Scientist: The target is the Sigma 54 modulation/S30EA-like ribosomal protein from Pseudomonadota, possibly one domain of it: MRIKISTDNSMDGSEGLANAIRDLVQNELTNLEDHISSIEVHLSNPVGGTKGETEKHCMLEARLKGQKPTVVTHTALTAEQAAKGAASKMKSSLGSILGKQGDDHQSIRGDLEG

The starting nanobody, numbered sequentially along its chain, is: QVQLVESGGGLVQAGDSLRLSCAASGRTSRIVLMAWFRQAPGKEREFVAAILRLSDSTYYADSVRGRFTISKDNAKNTVNLRMNSLKSEDTAIYYCAAAIPSTIIMSNLEGQVDYWGQGTQVTVSS

Colleague: Structures and outcomes alike are computed, with a model scoring each interface in place of any measurement.

Scientist: What does the nanobody's serine 55 to alanine do, in CDR2?

Colleague: Predicted affinity is essentially unchanged. Ser55 only grazes the target's Met59, while alanine rests against it, but the added contact brings no clear benefit. The starting design remains the template, the design on which the next round builds.

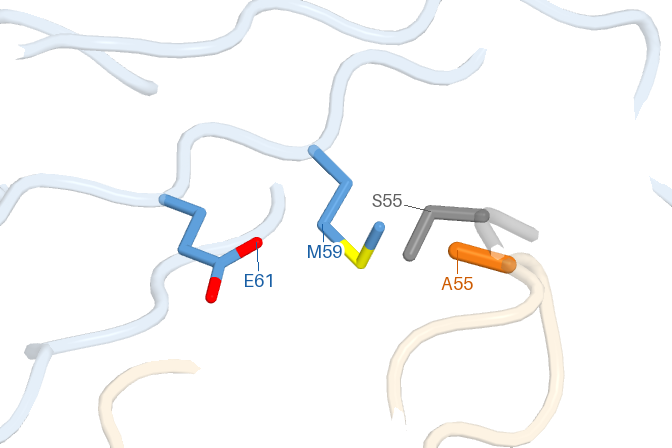
Serine 55 to alanine beside target Met59 and Glu61, with the old side chain gray, the new one orange and target residues blue. These views use one predicted model apiece and draw its polar contacts as dashes; some don't hold up in repeat predictions, and the text doesn't count them.

Scientist: And leucine 52 to valine, with isoleucine 104 to aspartate in CDR3?

Colleague: The pair is inferior by the score and is dropped. In the template, Leu52 lies against target Met59 and Val71, and Ile104 forms a backbone hydrogen bond with Val71. The variant has no reliable pose. A shorter side chain or a charge beside this nonpolar patch could each be responsible.

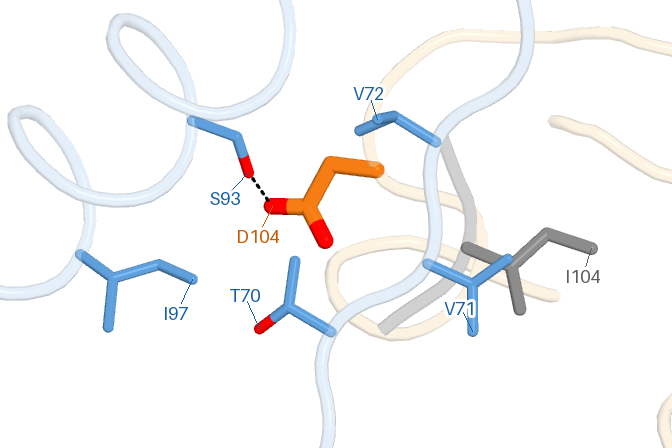
Isoleucine 104 to aspartate, with target Thr70, Val71, Val72, Ser93 and Ile97.

Scientist: What about serine 57 to glutamate plus methionine 106 to leucine?

Colleague: Predicted affinity is lower, so the template stays. Ser57 hydrogen-bonds to target Glu61, while Met106 touches target Pro69 and bonds to its backbone. The model cannot place the variant with confidence. Repulsion between two glutamates is plausible, though leucine may contribute.

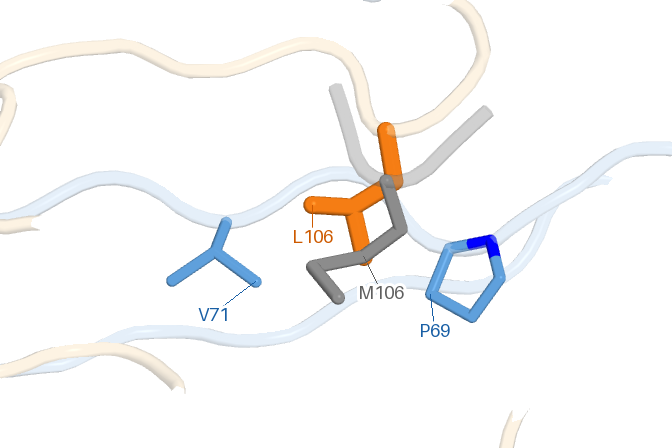
Methionine 106 to leucine near target Pro69 and Val71.

Scientist: Suppose serine 55 to alanine comes with threonine 103 to valine and isoleucine 105 to glutamine.

Colleague: Predicted affinity is much higher, and this becomes the template. Ala55 now meets target His42. Val103 keeps threonine's contact with target Val72 and adds Lys89, whose long hydrocarbon stem can suit a nonpolar neighbor. Where Ile105 only brushed the target, Gln105 hydrogen-bonds to Ser93 and leans on Ile97, both helical residues. Alanine alone was neutral, so the CDR3 substitutions probably matter, but their shares are unknown.

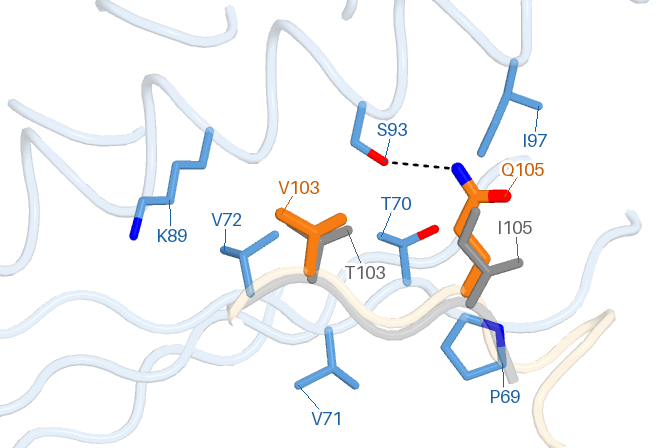
Threonine 103 to valine and isoleucine 105 to glutamine, with target residues including Val72, Lys89, Ser93 and Ile97.

Scientist: How does leucine 54 to asparagine fare in CDR2?

Colleague: It is superior by the score and carries forward. Asparagine retains leucine's contact with target His57 and adds Met59, while the nanobody's Tyr59 loses its packing against target Glu61. That small exchange does not clearly explain the gain.

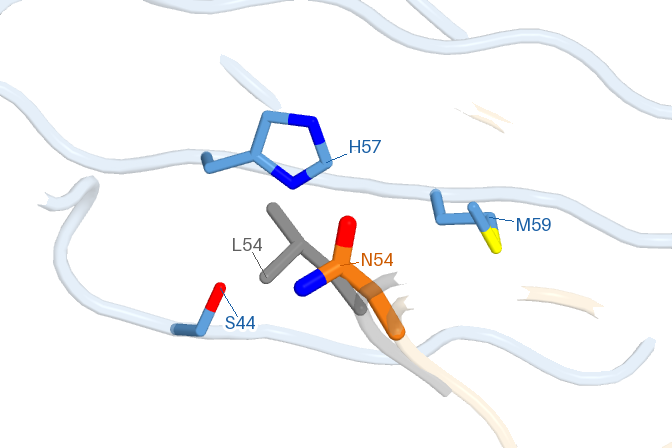
Leucine 54 to asparagine beside target Ser44, His57 and Met59.

Scientist: What happens with serine 102 to histidine and isoleucine 104 to phenylalanine?

Colleague: Predicted affinity is far lower, and neither is kept. Ser102 and Ile104 pair with the backbone of a target strand at Thr73 and Val71, and Ser102 also hydrogen-bonds to target Lys89. With both rings introduced, no dependable pose emerges, so I cannot trace which contacts fail.

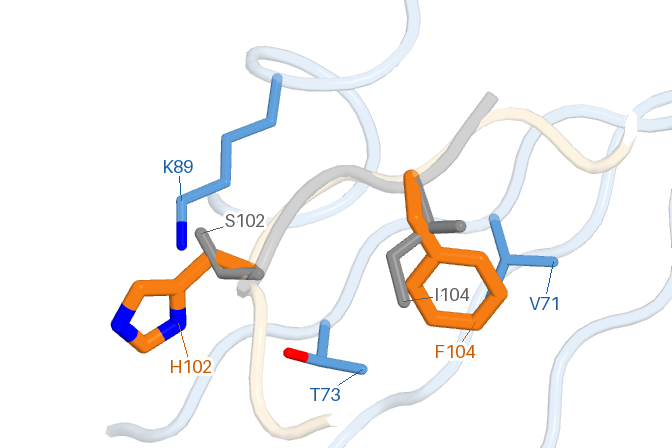
Serine 102 to histidine and isoleucine 104 to phenylalanine, with target Val71, Thr73 and Lys89.

Scientist: And serine 102 to histidine by itself?

Colleague: That is greatly inferior by the score, leaving the template as it is. Histidine preserves the backbone bond to target Thr73 but loses serine's bond to Lys89, and the nanobody's Asn54 comes away from target His57. Those losses may explain the drop in this background.

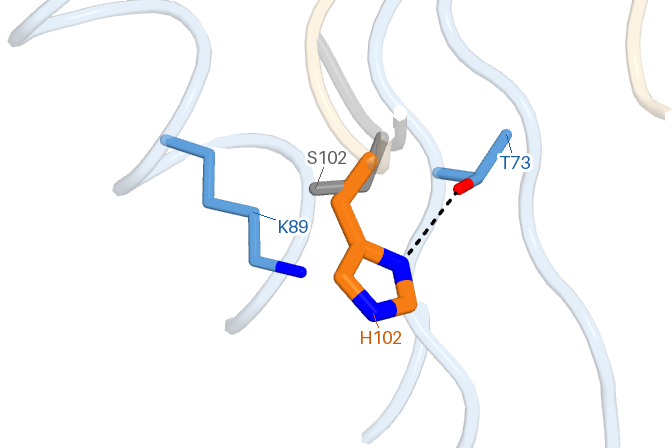
Serine 102 to histidine near target Thr73 and Lys89.

Scientist: What if serine 57 to lysine accompanies serine 102 to histidine?

Colleague: Predicted affinity is higher, and both enter the template. Where serine offered one hydrogen bond, Lys57 forms salt bridges with target Glu40 and Glu61 and lies along Met59. His102 still lacks the Lys89 bond but adds a second bond to Thr73. The nanobody's Asn54 trades target Met59 for bonds to Ser44 and Val47, and its Val32 loosens from Thr73. Since histidine alone was costly, lysine's fit to the acidic pair probably drives the gain.

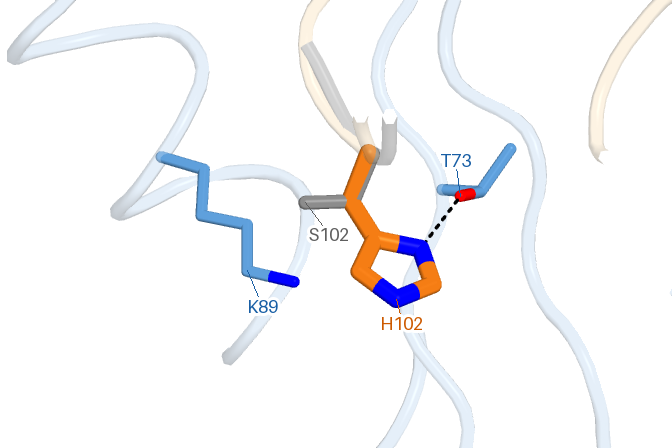
Serine 102 to histidine, shown with target Thr73 and Lys89.

Scientist: What comes of leucine 52 to methionine?

Colleague: This design is superior by the score and becomes the template. Both residues contact target Met59 and Val71, so no new partner explains it. The flexible, unbranched methionine may simply settle more closely onto the same nonpolar patch.

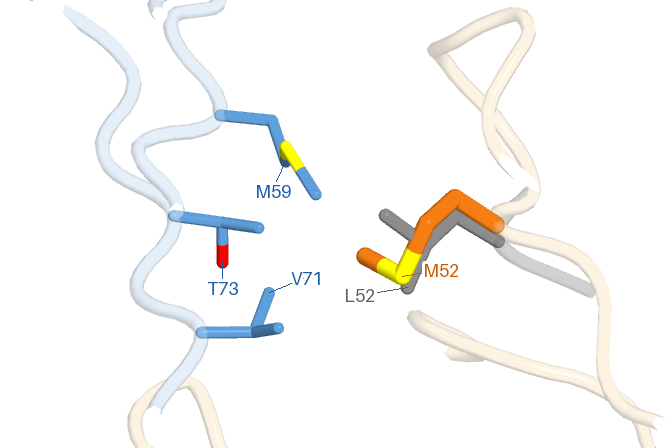
Leucine 52 to methionine with target Met59, Val71 and Thr73.

Scientist: How about isoleucine 104 to phenylalanine alone?

Colleague: Predicted affinity is about level, so isoleucine stays. Phenylalanine keeps the backbone bond to target Val71 and adds packing there. The nanobody's Val103 and Met106 gain contacts with target Ser93 and Val71, but His102 loses its backbone bond to Thr73. The gains and the loss may cancel.

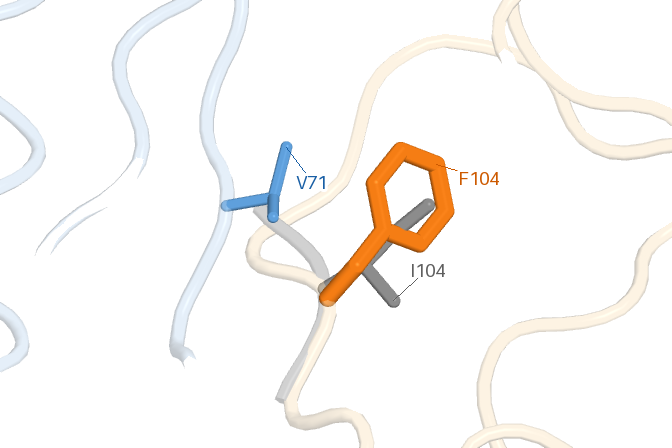
Isoleucine 104 to phenylalanine beside target Val71.

Scientist: And asparagine 54 to methionine together with isoleucine 104 to phenylalanine?

Colleague: The combination is inferior by the score and is set aside. Like asparagine, Met54 bonds through its backbone to target Ser44 and touches Pro46 and His57. Phe104 again adds packing on target Val71. These contacts do not account for the decline.

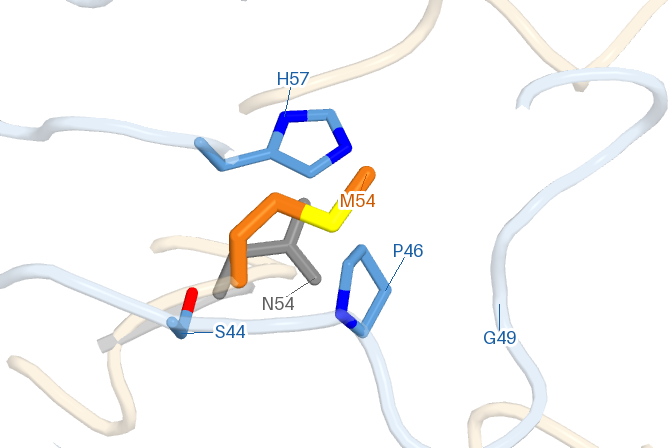
Asparagine 54 to methionine with target Ser44, Pro46, Gly49 and His57.

Scientist: What about aspartate 56 to valine in CDR2, plus isoleucine 104 to arginine?

Colleague: Predicted affinity is much lower, and the template is retained. Asp56 only skims target His42, whereas Ile104 bonds to the backbone of Val71. The variant's pose is too uncertain to read. Both designs with a charge at 104 have lost ground, suggesting it prefers a nonpolar residue, but each carries another substitution.

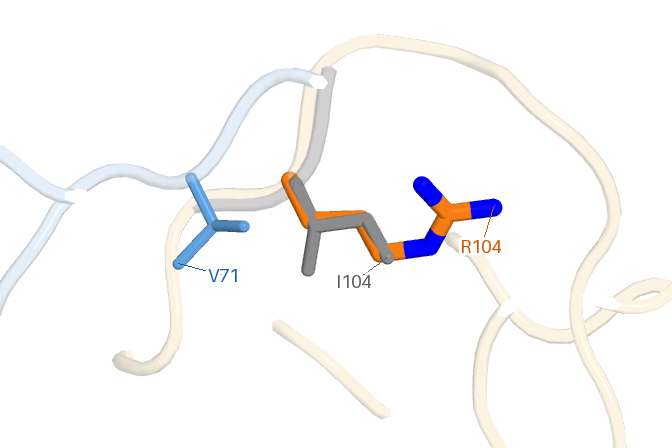
Isoleucine 104 to arginine near target Val71.

Scientist: How does alanine 55 to isoleucine do with isoleucine 104 to phenylalanine?

Colleague: By the score it is inferior, so neither carries forward. Ile55 touches target His42 and Met59, as alanine does. Phe104 brings the same gains and lost Thr73 bond as it did alone, and the nanobody's Asp62 gains a salt bridge with target Lys68. The branched isoleucine may crowd its site, though it is not tested separately.

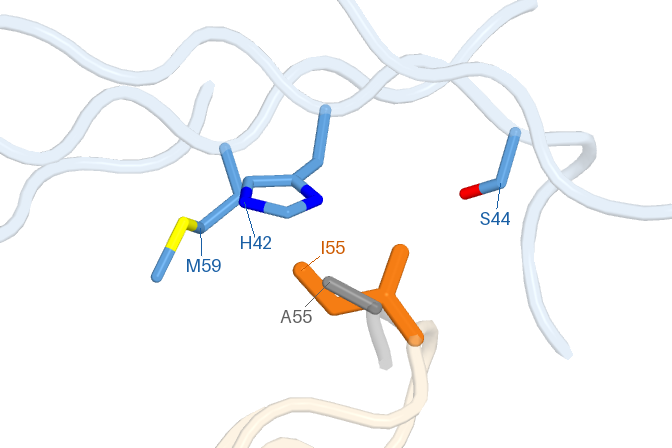
Alanine 55 to isoleucine with target His42, Ser44 and Met59.

Scientist: What does lysine 57 to serine do?

Colleague: Predicted affinity is far lower, and lysine stays. Serine still touches target Met59, but the salt bridges to Glu40 and Glu61 vanish. The nanobody's Gln105 recovers a bond to target Ser93, which evidently does not compensate. This single substitution isolates lysine's value in the template and supports the charge explanation.

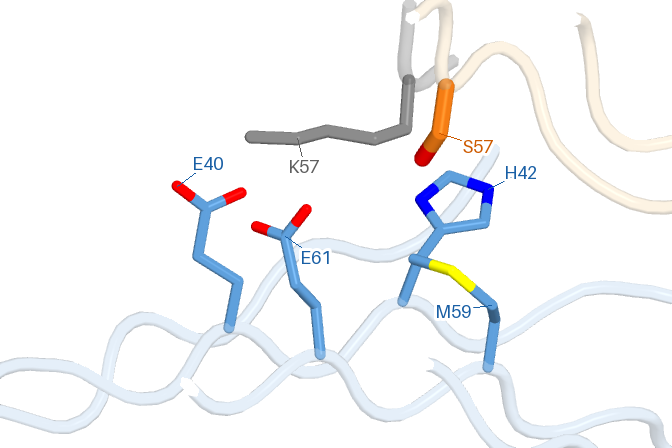
Lysine 57 to serine with target Glu40, His42, Met59 and Glu61.

Scientist: And valine 32 to threonine in CDR1, with tyrosine 59 to asparagine in CDR2?

Colleague: The pair is markedly inferior by the score and is not kept. Position 32 makes only a glancing contact with target Thr73 either way. The nanobody's Tyr59 hydrogen-bonds to target Glu61 and rests against both it and Pro69, while the shorter asparagine hardly reaches them. Losing tyrosine is the likelier cause, though it is not isolated.

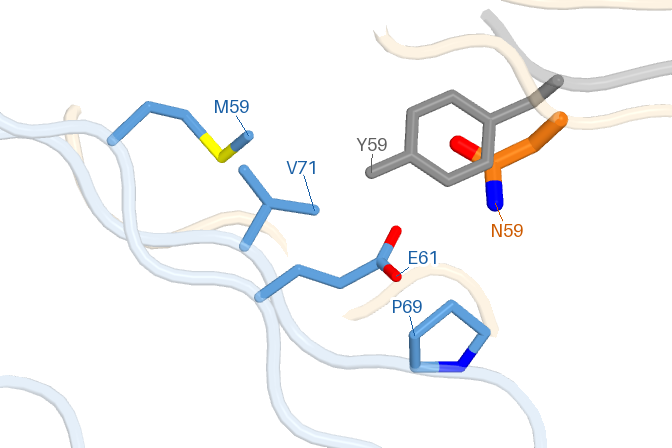
Tyrosine 59 to asparagine with target Met59, Glu61, Pro69 and Val71.

Scientist: What about asparagine 54 to methionine on its own?

Colleague: Predicted affinity holds about steady, so asparagine remains. The backbone bond to target Ser44 and the contacts with Pro46 and His57 persist, suggesting that this site does not require a polar side chain. Met54 and Phe104 are thus each neutral alone but unfavorable together.

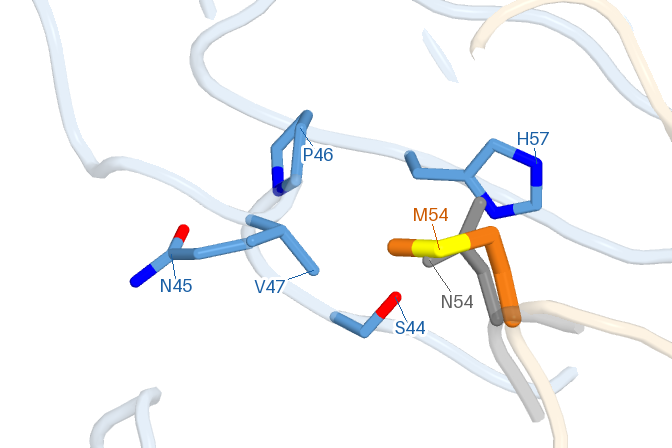
Asparagine 54 to methionine with target Ser44, Asn45, Pro46, Val47 and His57.

Scientist: Which design is best overall?

Colleague: The template from round nine, which has a confidently modelled interface and much higher predicted affinity than the start. It carries Met52, Asn54, Ala55, Lys57, His102, Val103 and Gln105: QVQLVESGGGLVQAGDSLRLSCAASGRTSRIVLMAWFRQAPGKEREFVAAIMRNADKTYYADSVRGRFTISKDNAKNTVNLRMNSLKSEDTAIYYCAAAIPHVIQMSNLEGQVDYWGQGTQVTVSS

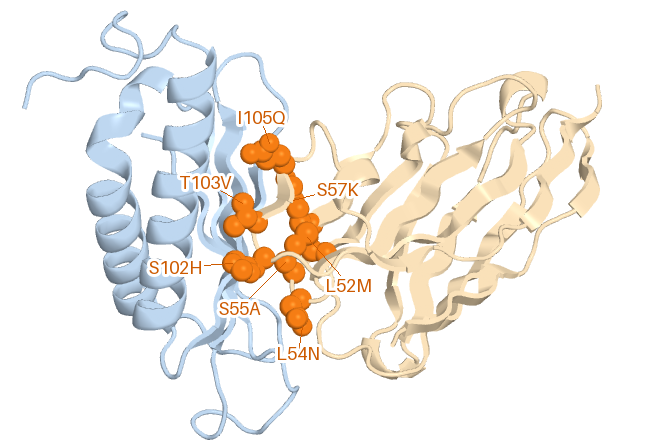
The final complex, with the target pale blue, the nanobody pale orange and side chains that differ from the start as orange spheres.

Scientist: So what does this target want from a binder?

Colleague: In CDR2, the predictions most clearly favor lysine at 57, bridging target Glu40 and Glu61. They also favor methionine at 52 over target Met59 and Val71, and probably tyrosine at 59 against Glu61 and Pro69. A small residue suffices at 55, and 54 accepts asparagine or methionine.

In CDR3, the favored design pairs the backbone of 102, 104 and 106 with target Thr73, Val71 and Pro69. Position 104 takes isoleucine or phenylalanine, while Val103 and Gln105, which arrive together, reach the target's helical Lys89 and Ile97.

The predictions disfavor histidine at 102 without Lys57, and combining Met54 with Phe104. More tentatively, since these appear only in pairs, they argue against a charge at 104, an acid at 57, a bulky residue at 55 and shorter side chains at 52 or 59.